The starting design was a 119-residue nanobody (VHH) that could not be placed reliably on its target, a HEAT repeat domain-containing protein from Prevotellaceae. All structures and binding outcomes here were computed, and none was measured in an experiment.

Target sequence: MSTNIKKKRLLDIAILCEQDGDTCQAASLYGDILMAESPTTIKQILNSPNDNTILNQAYQGLLRMAASKDECTWEMASQILGDLRAMFG

Starting design: QVKLEESGGGLVQAGRSLRLSCAASEHTDSIYVMGWFRQAPGKERESVAVIDTIFGRTSYADSVKGRFTISRDNAKKTLYLQMNSLKPEDTAVYYCAALRWGSGTLISWGQGTQVTVSS

Residues are numbered sequentially along each chain, not by an antibody scheme. Each variant was made from and compared with the baseline, the best design up to that point.

## Variant 1: D29G, R57E

Predicted binding after D29G in CDR1 and R57E in CDR2 was worse than that of the starting design. One replacement removed a negative charge and the other reversed a positive one. Neither design had a dependable pose, so contacts could not explain the result.

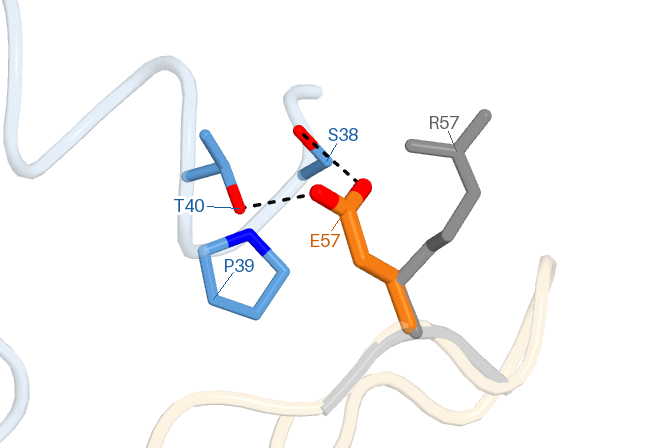
R57E with the old binder laid onto the new pose, showing the old side chain in gray, the new one in orange, and target Ser38, Pro39 and Thr40 in blue. Only one of the repeated predictions is pictured each time, with dashes for its possible hydrogen bonds; the text goes by what most predictions agree on, which may be fewer bonds.

## Variant 2: Y32R, D52N, L99T

With Y32R, D52N and L99T, one in each CDR, the binder was expected to bind less tightly. It became more positive and more polar, but still had no clear placement to interpret. The starting design remained the baseline.

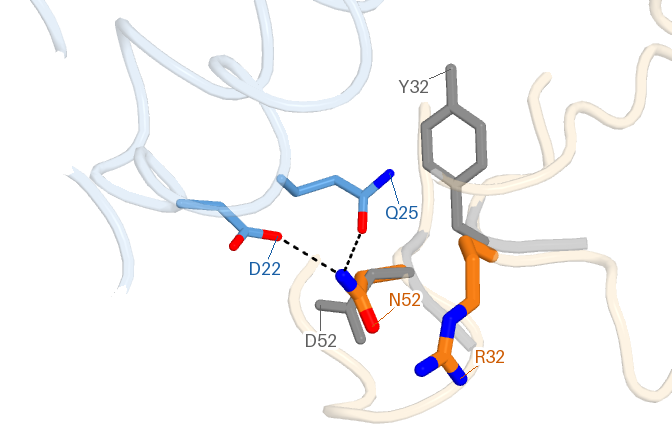
Y32R and D52N near target Asp22 and Gln25, with the old binder laid onto the new pose.

## Variant 3: I54Y, L99M, T105L

In short, the prediction for I54Y, L99M and T105L was far better, and a well-defined pose emerged. In CDR2, Tyr54 lay against target Lys43, Arg85 and Phe88. In CDR3, Met99 met target Trp74 and Ser78, while Leu105 rested on target Glu75 and Ser78 and hydrogen-bonded through its backbone to Gln79.

The new side chains plausibly offered the target's helices a better-fitting nonpolar surface, though none could be credited alone. All three were carried forward.

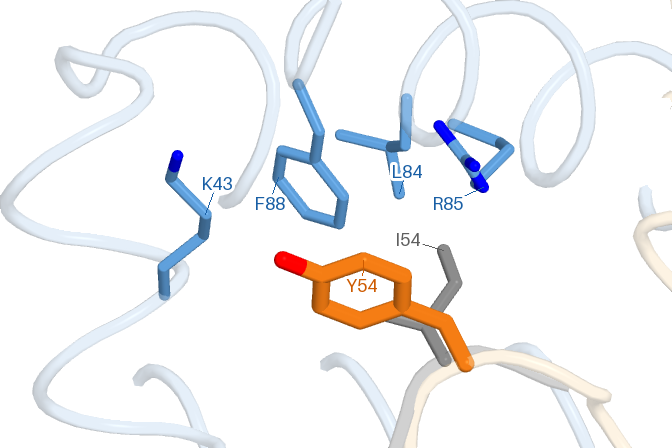
I54Y beside target Lys43, Leu84, Arg85 and Phe88.

## Variant 4: V50A, G104N, L105F

Together, V50A, G104N and L105F greatly weakened the modelled interaction. Val50 in CDR2 had covered target Ala66 and Ala67, whereas the smaller alanine only grazed Leu63. In CDR3, Asn104 found no lasting partner, and Phe105 reached target Trp74 but lost the hydrogen bond to Gln79. Framework contacts with target Ala66, Lys69 and Trp74 also disappeared, suggesting that the binder had shifted.

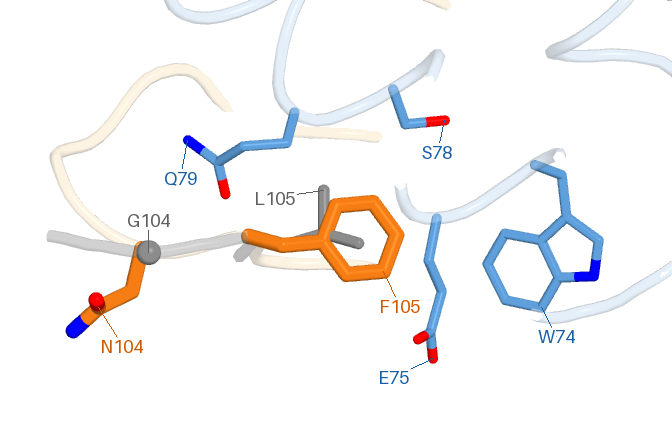
L105F and G104N beside target Trp74, Glu75, Ser78 and Gln79.

## Variant 5: T58L, I107T

Under T58L and I107T, computed binding was far worse, and the pose became uncertain. Thr58 in CDR2 had hydrogen-bonded through its backbone to target Gln60, and Ile107 in CDR3 had leaned on target Trp74. A small, polar threonine may have covered that ring poorly, but the two effects could not be separated.

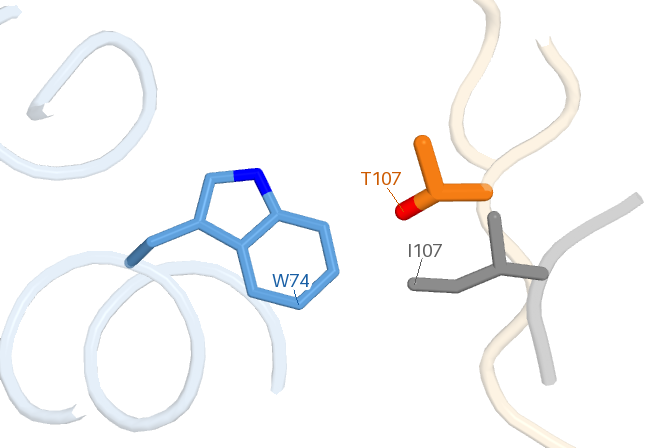
I107T beside target Trp74.

## Variant 6: R57V, I107V

The variant with R57V and I107V showed sharply reduced predicted binding and no settled placement. Binder Arg57 had hydrogen-bonded to target Asn56 and the backbone of Leu46 while lying along Leu46, Pro49, Tyr59 and Leu63. Valine has neither the reach nor the polar tip for that role. I107V also trimmed a side chain that had touched target Trp74.

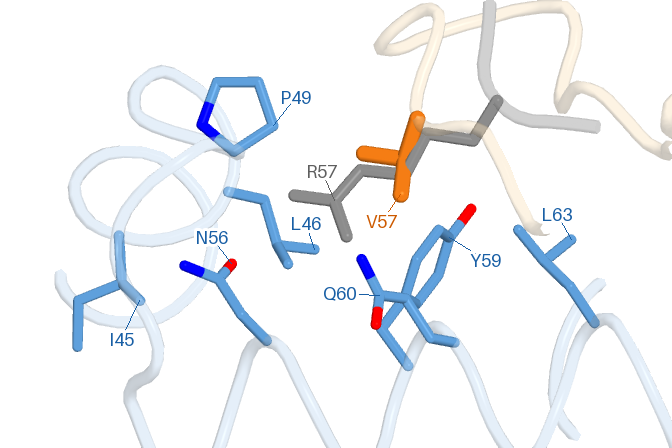
R57V among target Leu46, Pro49, Asn56, Tyr59 and Leu63.

## Variant 7: V33L, Y54T

Predicted binding after V33L and Y54T was better than that of the baseline. In CDR1, Val33 had only brushed target Leu81, and the longer leucine settled against it. Binder Thr54 gave up the tyrosine's contacts, apart from a faint touch on target Arg85, so that ring appeared dispensable.

In the framework, Ser47 gained contact with target Trp74, while Glu44 came near the similarly charged target Glu71. The improved packing may have outweighed the costs. Both replacements joined the baseline.

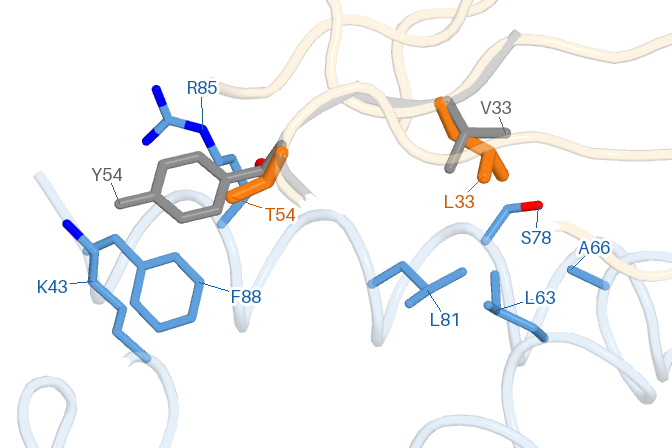
Y54T and V33L with target residues including Lys43, Leu81, Arg85 and Phe88.

## Variant 8: R57E, L105G

With R57E and L105G, the binder was expected to bind far less tightly, and its position was no longer clear. Glutamate could not donate the hydrogen bond that arginine had given to the backbone of target Leu46. Glycine removed the side chain that had covered target Ser78 and Gln79. Either loss could have contributed.

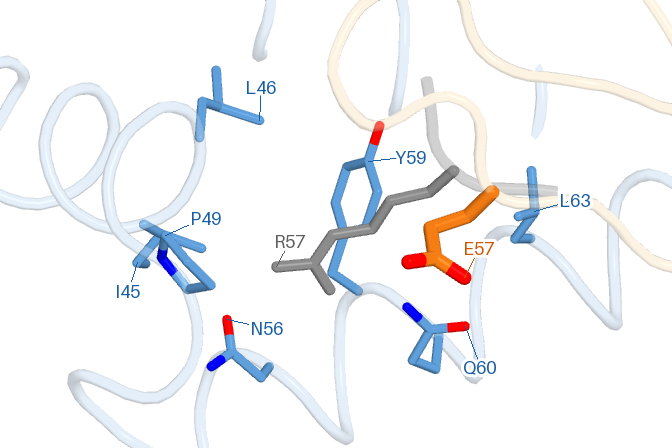
R57E among target Leu46, Pro49, Asn56, Tyr59 and Leu63.

## Variant 9: D52G, T58I

The computed verdict on D52G and T58I, both in CDR2, was far worse. Binder Asp52 had hydrogen-bonded to target Tyr59, whereas glycine only skimmed Tyr59 and Leu63. Binder Ile58 kept the backbone bond to target Gln60.

Nearby, binder Arg57 lost contact with target Leu63, and binder Ser59 lost its bond to the backbone of target Arg64. The aspartate may have helped seat the loop, although it was not tested alone.

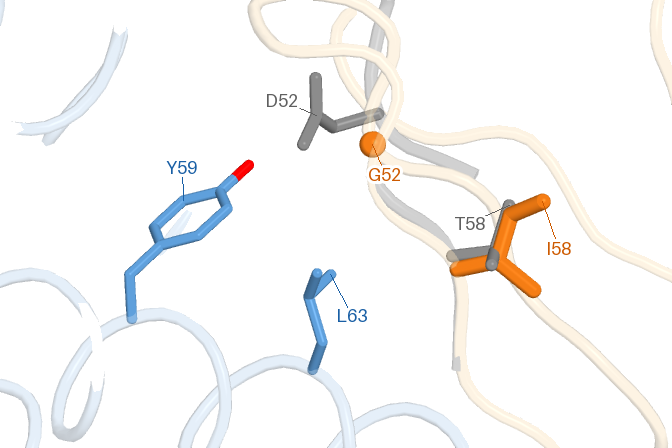
D52G and T58I beside target Tyr59 and Leu63.

## Variant 10: R57M, S59M

The pair R57M and S59M greatly weakened the predicted interaction and left no trustworthy pose. Methionine kept much of arginine's length but lacked the group that had bonded to target Leu46 and Asn56. At binder position 59, it put bulk where a small serine had fitted against target Leu63 and Arg64, possibly crowding that helix.

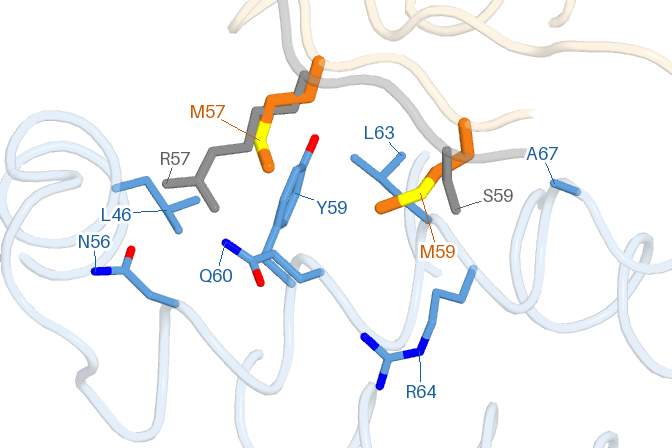
R57M and S59M with target residues including Leu46, Asn56, Leu63 and Arg64.

## Variant 11: R57E, M99V

Under R57E and M99V, modelled binding was far worse, and the binder could not be placed with confidence. The arginine's hydrogen-bond donors were again removed, this time while shortening the CDR3 side chain that had reached target Ser78. Both loops may therefore have lost support.

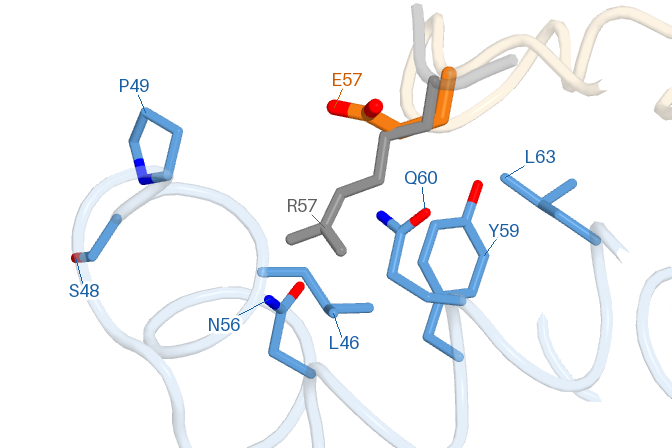
R57E with target residues including Leu46, Ser48, Asn56 and Tyr59.

## Variant 12: L33Q, R57K

The variant with L33Q and R57K showed greatly reduced predicted binding. Binder Gln33 traded nonpolar contact with target Leu81 for a hydrogen bond to Ser78. Binder Lys57 kept only the contact with target Tyr59 and made neither of arginine's hydrogen bonds, suggesting that positive charge alone was not enough. A new contact between binder Val50 and target Leu63 did not compensate.

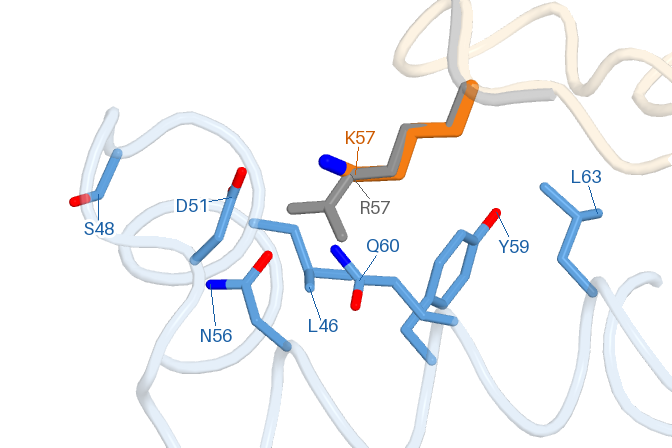
R57K with target residues including Leu46, Asp51, Asn56 and Tyr59.

## Variant 13: S59A, M99F

Predicted binding after S59A and M99F was better than that of the baseline. Binder Ala59 gave up serine's hydrogen bond to the backbone of target Arg64 but nestled against both Leu63 and Arg64. Binder Met99 had by then been touching only target Ser78, and phenylalanine reached Trp74 as well.

Contact between the two aromatic rings was a plausible source of the gain, as was the alanine's close fit. Both replacements were carried forward.

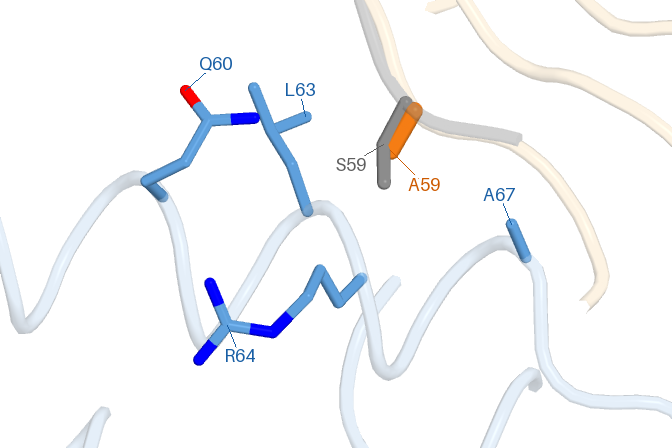
S59A beside target Gln60, Leu63, Arg64 and Ala67.

## Variant 14: D29P, Y32L

With D29P and Y32L in CDR1, the binder was expected to bind far less tightly. Binder Tyr32 had spanned target Ser78, Leu81, Gly82 and Arg85 and hydrogen-bonded to the Ser78 backbone. Leucine, shorter and without a hydroxyl, retained only Gly82 and Arg85.

Binder Pro29 gained a backbone hydrogen bond to target Arg85. However, binder Ser47, Trp101 and Leu105 lost interactions with target Trp74, Arg85 and Gln79, respectively, so the disturbance seemed to spread beyond CDR1.

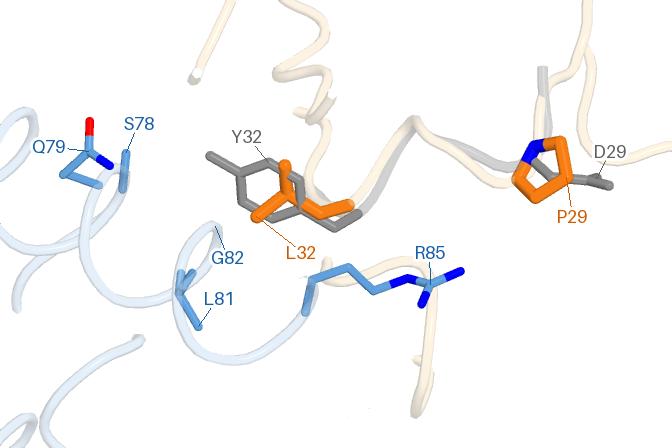
Y32L and D29P beside target Ser78, Gln79, Leu81, Gly82 and Arg85.

## Variant 15: R57V, A59S, L105T

Put briefly, the prediction for R57V, A59S and L105T was far worse. Binder Val57 still touched target Tyr59 and Leu63 but no longer reached Leu46, Pro49 or Asn56. Binder Ser59 bonded to the backbone of target Leu63, and binder Thr105 bonded to target Gln79 without leucine's packing.

Binder Val50, Thr58 and Ile107 also lost interactions with target Ala67, Gln60 and Trp74, respectively. The new polar contacts apparently could not offset so much lost surface.

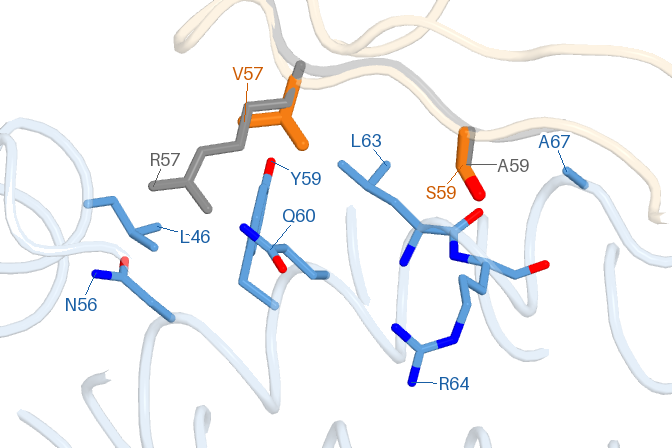
R57V and A59S with target residues including Leu46, Asn56, Tyr59, Leu63 and Arg64.

## Variant 16: Y32N, L33Y, F55L

Together, Y32N, L33Y and F55L greatly weakened the computed interaction and left the pose unresolved. The binder lost the Tyr32 ring and, in CDR2, the Phe55 ring that had sat among target Leu46, Asn47, Tyr59 and Phe88. Tyrosine at binder position 33 may also have been too large for the space by target Leu81.

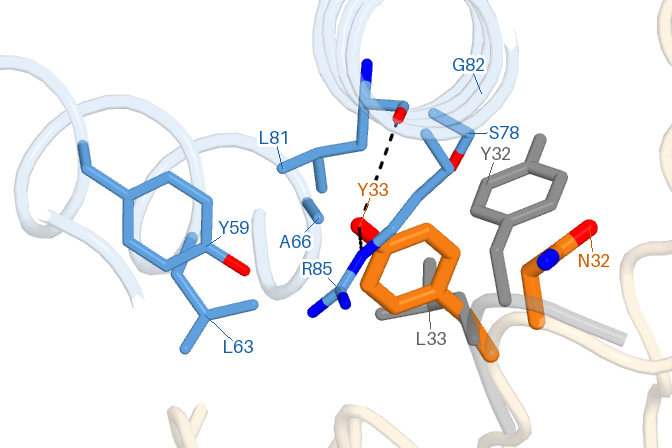
L33Y and Y32N with target residues including Ser78, Leu81, Gly82 and Arg85.

## Variant 17: D29W, Y32D, F55H

Under D29W, Y32D and F55H, predicted binding was far worse. Binder Trp29 made no consistent contact. Binder Asp32 formed a salt bridge with target Arg85 but abandoned the rest of the tyrosine's footprint, and the more polar binder His55 kept only target Leu46.

Elsewhere, binder Val50 gained target Leu63, binder Trp101 exchanged target Ala86 for Leu81, and binder Leu33 and Leu105 lost target Leu81 and Glu75, respectively. The salt bridge seemed a poor trade for broad aromatic packing.

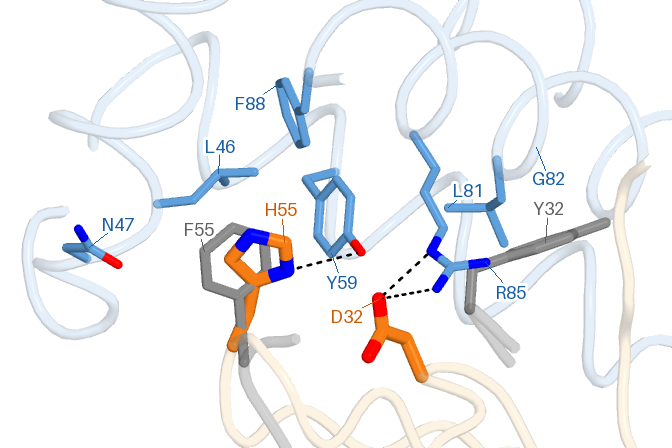
F55H and Y32D with target residues including Leu46, Tyr59, Leu81, Arg85 and Phe88.

## The resulting design

Variant 13 was the best overall, with a confidently modelled interface and far better predicted binding than the start. Relative to the starting design, it carried V33L, I54T, S59A, L99F and T105L.

Final design: QVKLEESGGGLVQAGRSLRLSCAASEHTDSIYLMGWFRQAPGKERESVAVIDTTFGRTAYADSVKGRFTISRDNAKKTLYLQMNSLKPEDTAVYYCAAFRWGSGLLISWGQGTQVTVSS

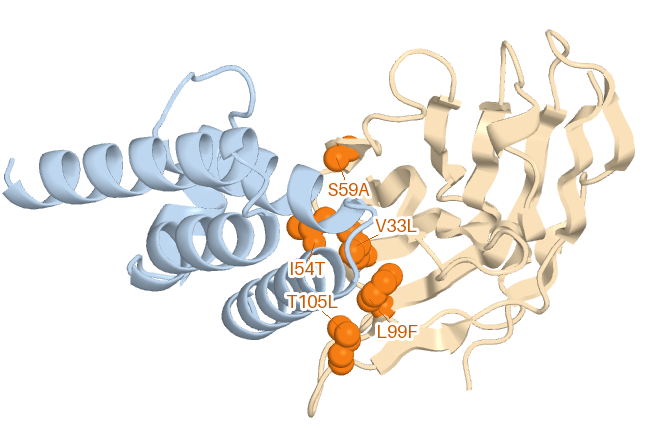
The whole final complex, with the target in pale blue, the binder in pale orange, and side chains that differ from the start as orange spheres.

## What this target wants from a binder

The predictions favored close nonpolar packing across a mostly helical site, supported by hydrogen bonds that often involved a backbone. Because replacements always came in groups, the preferences at individual positions are inferences.

In CDR2, they favored Arg57, whose long chain lay by target Pro49, Tyr59 and Leu63 while it bonded to Leu46 and Asn56. Every variant that replaced it fared worse, even with lysine. Binder Asp52 supplied a hydrogen-bond partner for target Tyr59, binder Phe55 an aromatic ring beside it, and binder Thr58 a backbone bond to target Gln60. The binder's compact Val50 and Ala59 suited the target helix from Leu63 to Ala67.

In CDR1, they favored Tyr32, lying along the target from Ser78 to Arg85, and a medium-sized nonpolar Leu33 against target Leu81. In CDR3, Phe99 and Ile107 joined framework Phe37, Ser47 and Trp109 around target Trp74. Binder Leu105 covered target Glu75, Ser78 and Gln79, and binder Trp101 covered target Gly82, Arg85 and Ala86.

The predictions argued against replacing binder Arg57 or Asp52, removing the aromatic bulk of Tyr32 or Phe55, shrinking Val50 or Ile107, or resizing Leu105 in either direction. Variants that gained a hydrogen bond or salt bridge while giving up established packing were consistently predicted to bind worse.